Designing a minibinder against methyltransferase-like protein 5

The site on methyltransferase-like protein 5 posed a problem of mixed chemistry: a helical binder had to cover a largely nonpolar, partly aromatic surface while accommodating the polar and charged groups around it. All structures and outcomes here came from computational prediction and may not reflect real binding.

Target sequence: MLYFCFSLAAVLLAAHEQFDDIEGQVCADLGCGCGTFAAGLCSLSADYCFGFDIDSYALKICVDNMDNLEIYNADFVQCDVSKVDKRNSPRLENCVDTVFMNPPFGTKGNKGADISFLSAAIYMSRNTVYSLHKSSTRRFILKKAQQWGVEAEVVAELRFDLPAVYKFHKCETQDVQVDFLRFSKIRRSVA

Starting binder, 65 residues: MIELVQEQSKKAKKGGITIEEAEEALNELIRATREKFGDSEAARLFIRLLEETFELFKSYKEANQ

Co-folded model of the target and the binder:
């Protein structure tokens, strides 16, 4: 998974260089895991980064990682992001400028969770959402964005080698095609 | 920069990777970045991100040993 992590660095740089969505911005990392996006966002001069994950153990790792990297403008919050909306979390509406999310596309069959995360990300962001999705879901994701009235574009198409576990002797990888998508809440043609 | 990572990924052997192999991958990416983009600010930022990514990878490997 090393090159997956290097690819995350590359897409963050693209967001920074091409769209100027990180420097000086308040950012969120939804489903932050071990803090890869959070660390990169801070190193690209985000004003602050908030990492959200339901797994308290992952958040402990995030805190330790930021401390080891001497990053002090990030905080981590235990949160079931799939439940974030106006009814349950009225104070999170438009609370950050830019949201990054890396949903668990290496695990099967939780398609409702992906949409819940994306919906939460759009709700929390004032301006922009960046997310990674399997390329096989591109049409569905773009259709959802249109239904929500946000602009969406594929910024990059990536290929990752993810572990496939054989129970007996070895772990082989499998290729996964992934889109890096940008969603913008600034609509110029809304009636 | 995304193309550089994807090109290097195609050359890499698949399967588990040691910290030593990961450091070699990092150094190859840094070298390729400097060769293609020189000392541009984008190149410097990318190299910084790659180095941070490697440190997180090392930390993860040590926590799961």
């Amino acid at each position: 998974m090393l090159y997956f992590c290097f690819s995350l660095a590359a897409v963050l740089l693209a967001a920074h260089e091409q769209f100027d969505d990180i420097e000086g911005q308040v950012c969120a990392d939804l489903g932050c895991g071990c803090g890869t996006f959070a660390a990169g966002l801070c190193s690209l001069s985000a004003d602050y980064c908030f990492g959200f994950d339901i797994d308290s153990y992952a958040l402990k790792i995030c805190v330790d990682n930021m401390d080891n990297l001497e990053i002090y403008n990030a905080d981590f919050v235990q949160c079931d992001v799939s439940k974030v909306d106006k009814r349950n979390s009225p104070r999170l509406e438009n609370c950050v400028d830019t949201v990054f999310m890396n949903p668990p596309f290496g695990t099967k069959g939780n398609k409702g969770a992906d949409i819940s995360f994306l919906s939460a990300a759009i709700y929390m962001s004032r301006n922009t959402v960046y997310s990674l999705h399997k390329s096989s879901t591109r049409r569905f994701i773009l259709k959802k964005a249109q239904q929500w009235g946000v602009e969406a574009e594929v910024v990059a198409e990536l290929r990752f080698d993810l572990p496939a576990v054989y129970k007996f002797h070895k772990c082989e990888t499998q290729d996964v095609q992934v889109d890096f998508l940008r969603f913008s809440k600034i609509r110029r043609s809304v009636a | 920069m995304i193309e550089l990572v994807q090109e290097q990924s195609k050359k890499a052997k698949k399967g588990g990777i040691t910290i030593e192999e990961a450091e070699e991958a990092l150094n190859e990416l840094i070298r390729a970045t400097r060769e293609k983009f020189g000392d541009s600010e984008a190149a410097r930022l990318f190299i910084r991100l790659l180095e941070e990514t490697f440190e997180l990878f090392k930390s993860y490997k040590e926590a799961n040993q």

The first candidate changed binder leucine 50 to phenylalanine and glutamate 52 to glutamine. The leucine had rested on the target's Phe6, while the glutamate hydrogen-bonded to Ser43 and touched Leu69. Together the edits sharply lowered predicted affinity. No reliable pose emerged, so crowding at Phe6 was only a possible cause.

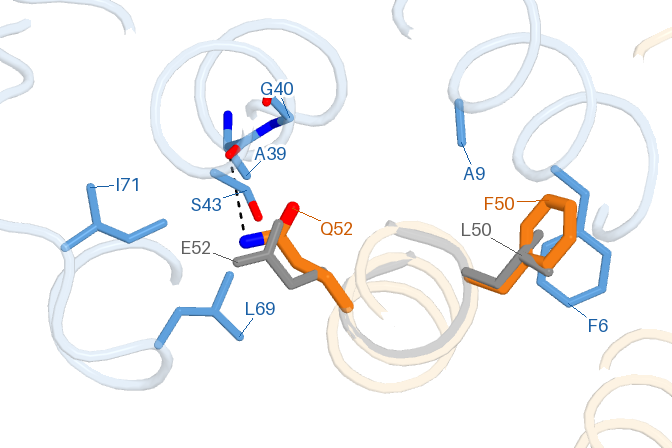
Leucine 50 to phenylalanine and glutamate 52 to glutamine near target Phe6, Ser43 and Leu69, with old side chains gray, new ones orange and target residues blue. The close-ups each come from a single predicted structure, whose polar contacts are dashed; the text counts only contacts that most of the models share.

The next candidate changed alanine 12 to isoleucine, glycine 16 to valine and leucine 45 to glutamine. The alanine had touched target Tyr3, the glycine had no lasting contact, and the leucine lay against Leu13 and Leu44. This variant underperformed the running best in modelled binding. The isoleucine stayed on Tyr3, while the glutamine hydrogen-bonded to His16 but left Leu13, perhaps a poor trade for nonpolar burial.

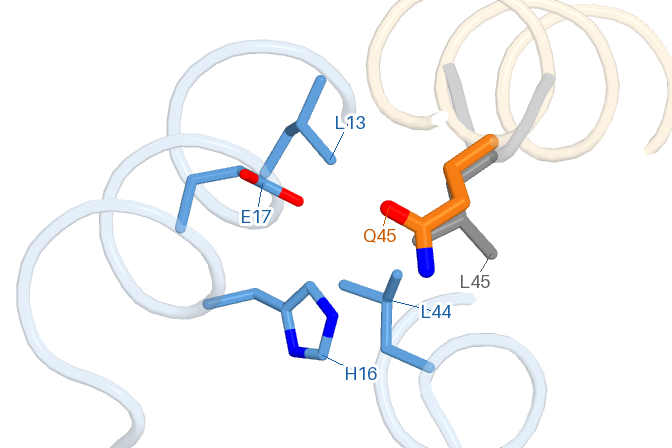
Leucine 45 to glutamine beside target Leu13, His16, Glu17 and Leu44.

Alanine 42 to serine was paired with phenylalanine 57 to tryptophan, at positions touching target Glu17 and Leu2, respectively. Predicted engagement intensified, and both edits were carried forward. The serine hydrogen-bonded to Glu17, and the larger ring stayed on Leu2. A hydroxyl suits a carboxylate neighbor, although either edit could have supplied the gain.

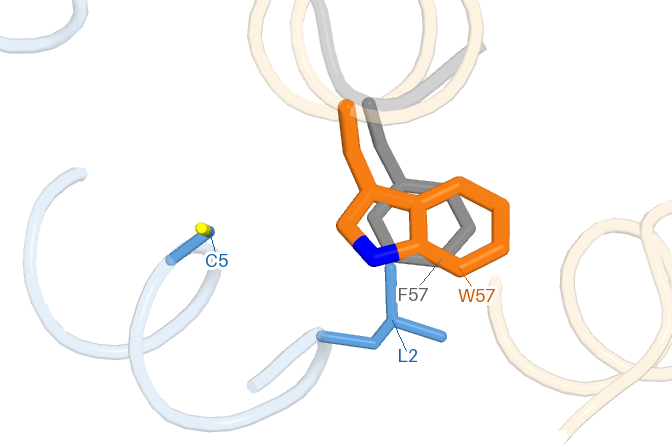
Phenylalanine 57 to tryptophan beside target Leu2 and Cys5.

Alanine 12 to isoleucine and leucine 45 to glutamine were then retried without the glycine edit, again replacing side chains on target Tyr3 and on Leu13 and Leu44. The variant was predicted to bind less strongly than the running best. The isoleucine kept Tyr3, but the glutamine only grazed its neighbors. Lost nonpolar packing again offered a plausible reason, though the two edits were never separated.

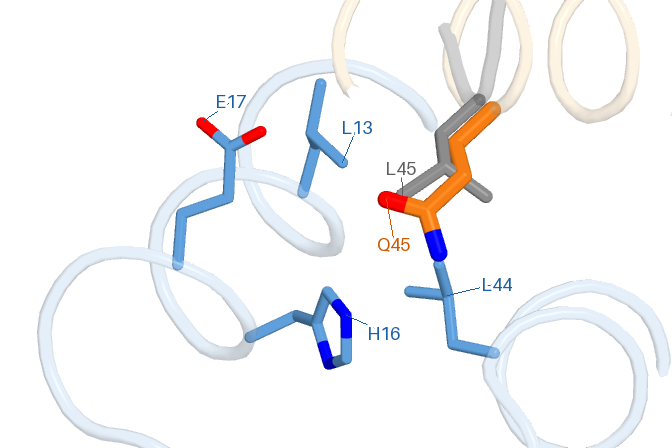
Leucine 45 to glutamine among target Leu13, His16, Glu17 and Leu44.

Another candidate changed isoleucine 2 to leucine and threonine 53 to alanine. The isoleucine had contacted target Ala10, Val11 and Leu158, and the threonine Cys5 and Phe6. Computed binding was stronger, and this became the running best. The leucine reached Ser7, Ala10 and Leu158, and the alanine retained Cys5. Removing a hydroxyl from nonpolar surroundings may have helped, even though binder Gln6 lost its hydrogen bond to target Ser7.

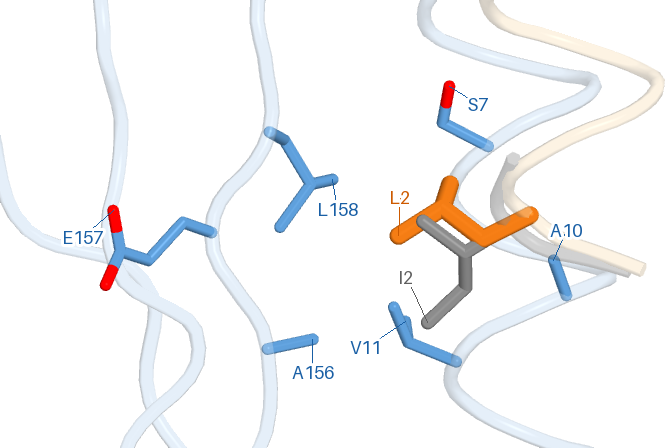
Isoleucine 2 to leucine near target Ser7, Ala10, Val11 and Leu158.

Leucine 2 to tyrosine came next, with alanine 25 to serine and serine 42 to alanine. The leucine had sat against target Ser7, Ala10 and Leu158, the alanine had brushed Leu2, Tyr3 and Phe6, and the serine had bonded to Glu17. These edits lowered predicted affinity. The tyrosine lay on Ala156 and Leu158, away from Ala10, and the Glu17 bond disappeared. Those losses may have outweighed the gains, which included a hydrogen bond from binder Ser25 to target Tyr3.

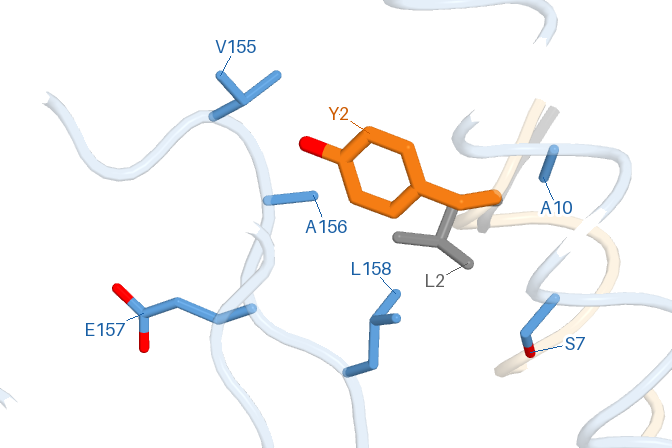
Leucine 2 to tyrosine near target Ser7, Ala10, Ala156 and Leu158.

The same leucine 2 was changed to histidine, alongside glycine 15 to leucine at a loop position with no stable target contact. This candidate fell far short of the running best in modelled binding. Like tyrosine, histidine contacted target Ala156 and Leu158 instead of Ser7 and Ala10, suggesting that rings fitted poorly here. The new leucine reached Thr173, but replacing glycine may have strained the loop, and binder Gln8 lost a hydrogen bond to target Tyr3.

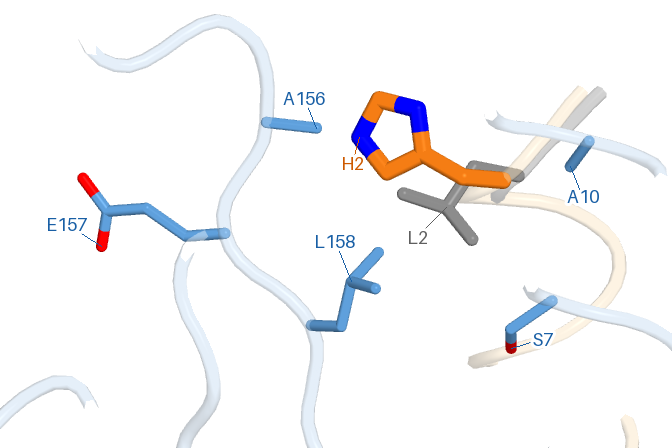
Leucine 2 to histidine near target Ser7, Ala10, Ala156 and Leu158.

Leucine 49 to valine was combined with phenylalanine 54 to glutamate. The leucine had nestled among target Ala9, Leu13, Gly40 and Leu44, whereas the phenylalanine only skimmed Leu2 and Phe6. Predicted engagement faded steeply, leaving no dependable pose. Valine may have been too short for that hollow, or the new charge may have disturbed the binder's own packing.

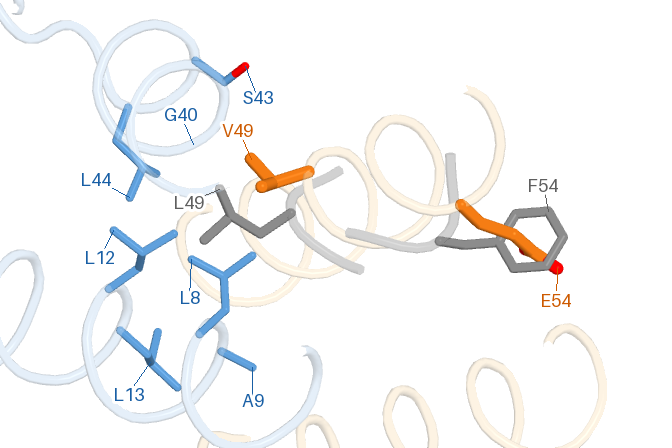
Leucine 49 to valine and phenylalanine 54 to glutamate near target Ala9, Leu13, Gly40 and Leu44.

The following candidate changed alanine 22 to glutamine and leucine 45 to phenylalanine, replacing residues on target Leu2 and on Leu13 and Leu44. It was predicted to bind far less strongly and could not be placed with confidence. Both edits added bulk, possibly more than the interface could hold.

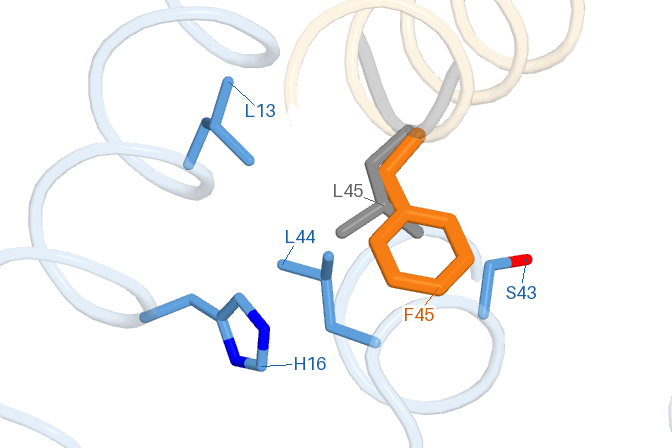
Leucine 45 to phenylalanine, overlaid on the earlier pose, near target Leu13, His16, Ser43 and Leu44.

Leucine 2 to glutamate, leucine 29 to valine and phenylalanine 46 to histidine were tried together. The first leucine had touched target Ser7, Ala10 and Leu158, the second Phe6, and the phenylalanine Ala9, Ala10 and Leu13. Computed binding was much weaker, with no trustworthy pose. Each edit made a nonpolar side chain shorter or more polar, which probably eroded the hydrophobic face.

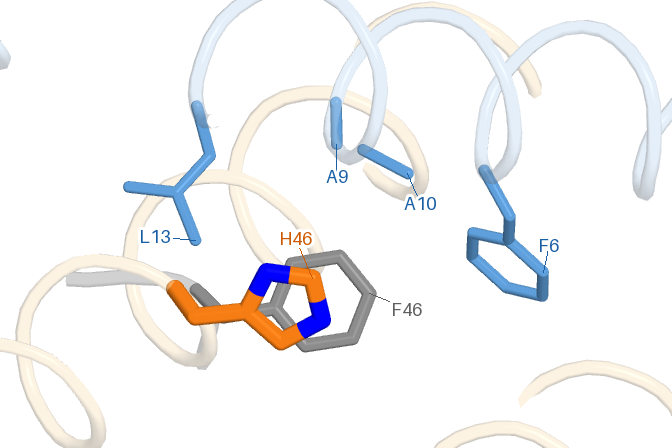
Phenylalanine 46 to histidine, overlaid on the earlier pose, near target Phe6, Ala9, Ala10 and Leu13.

A further candidate changed valine 5 to phenylalanine, alanine 25 to leucine and phenylalanine 54 to histidine. The valine had leaned on target Phe6, while the other two lightly touched the area around Leu2 and Phe6. Predicted affinity dropped sharply. The placement was too uncertain to give contacts, though crowding around Phe6 was conceivable.

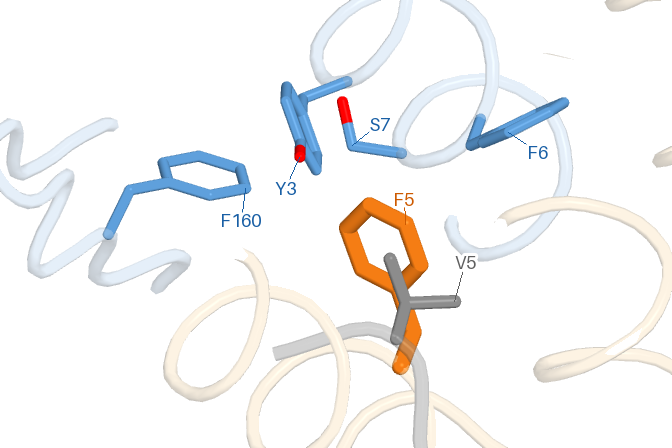
Valine 5 to phenylalanine near target Tyr3, Phe6, Ser7 and Phe160.

Leucine 56 to isoleucine accompanied tryptophan 57 to phenylalanine. The leucine had contacted target Thr36, Asn65 and Leu69, and the tryptophan Leu2 and Cys5. The variant roughly matched the running best in modelled binding and was not adopted. Isoleucine added Cys34, while phenylalanine exchanged Cys5 for Met1. Both conservative swaps may have been tolerated, or their effects may have cancelled.

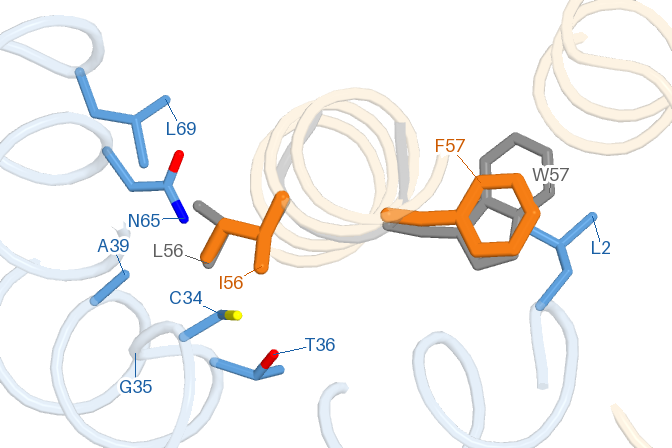
Leucine 56 to isoleucine and tryptophan 57 to phenylalanine near target Leu2, Cys34, Thr36, Asn65 and Leu69.

Glutamine 6 to asparagine was tried with leucine 50 to phenylalanine. The glutamine had hydrogen-bonded to the backbone of target Arg159, and the leucine had touched Phe6. Predicted engagement fell heavily, and no credible pose remained. Asparagine may have been too short, but both candidates with phenylalanine at position 50 had now lost their pose, casting suspicion on that ring.

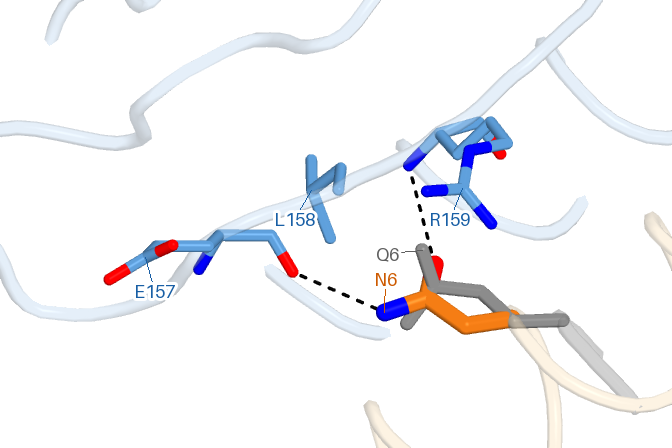
Glutamine 6 to asparagine beside target Glu157, Leu158 and Arg159.

Alanine 22 to glycine, arginine 48 to methionine and leucine 56 to valine altered residues lying against target Leu2, against Ser43, and against Thr36, Asn65 and Leu69, respectively. The variant was predicted to bind more strongly, and all three edits were kept. Glycine only grazed Leu2, methionine stayed on Ser43, and valine traded Leu69 for Cys34. Binder Ile17 also reached target Tyr3. Smaller side chains may have allowed closer seating, but no edit was isolated.

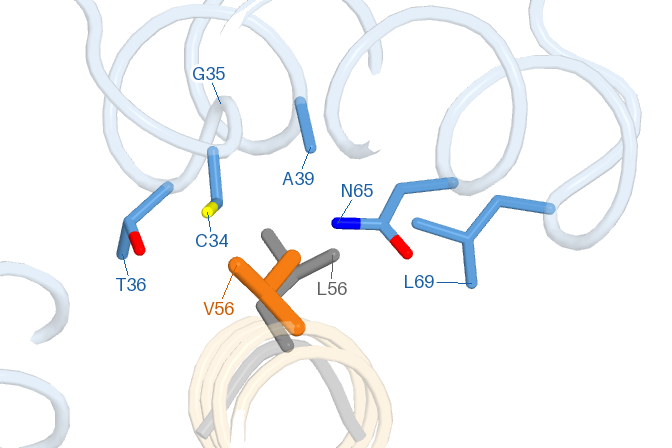
Leucine 56 to valine near target Cys34, Thr36, Asn65 and Leu69.

Lysine 13 to glutamine was paired with alanine 25 to methionine. The lysine had no persistent target contact, and the alanine had brushed Leu2, Tyr3 and Phe6. Computed binding was weaker than that of the running best. Methionine settled on target Leu2 and Tyr3, but binder Ile17 left Tyr3, and binder Gln6 lost its bond to the target's Arg159 backbone. The longer side chain may have nudged the binder out of position.

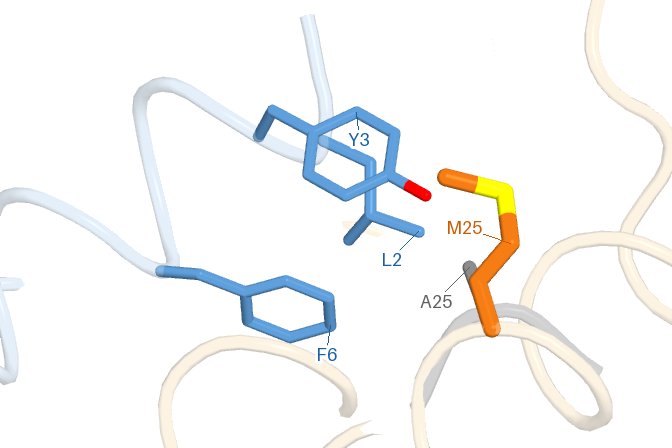
Alanine 25 to methionine beside target Leu2, Tyr3 and Phe6.

The best design overall was the candidate that introduced glycine 22, methionine 48 and valine 56, while inheriting leucine 2, serine 42, alanine 53 and tryptophan 57. It had a confidently modelled interface and far better predicted binding than the start.

Final sequence: MLELVQEQSKKAKKGGITIEEGEEALNELIRATREKFGDSESARLFIMLLEEAFEVWKSYKEANQ

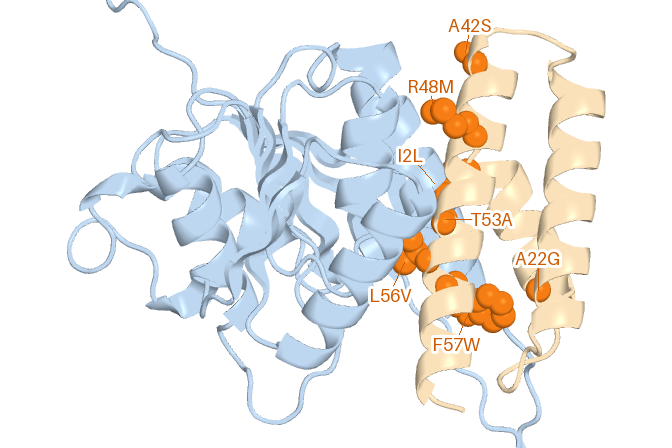
The final complex, with the target pale blue, the binder pale orange and side chains that differ from the start shown as orange spheres.

With the caution that edits always came in groups, the predictions favored a closely fitted nonpolar face. Binder Val5, Leu26, Leu29 and Leu50 surrounded target Phe6, while binder Leu45, Phe46 and Leu49 covered the patch around target Leu13. The preferred designs had leucine at binder position 2, small residues at 22, 25 and 53, methionine at 48, a branched aliphatic residue at 56 and an aromatic at 57. Around this face, binder Gln6, Gln8, Ser42, Glu52 and Ser59 hydrogen-bonded to the target's Arg159 backbone, Tyr3, Glu17, Ser43 and Asn65, respectively. The predictions argued against rings at position 2, extra bulk around target Phe6, polar replacements in the nonpolar face, and new hydrogen bonds gained at the expense of packing.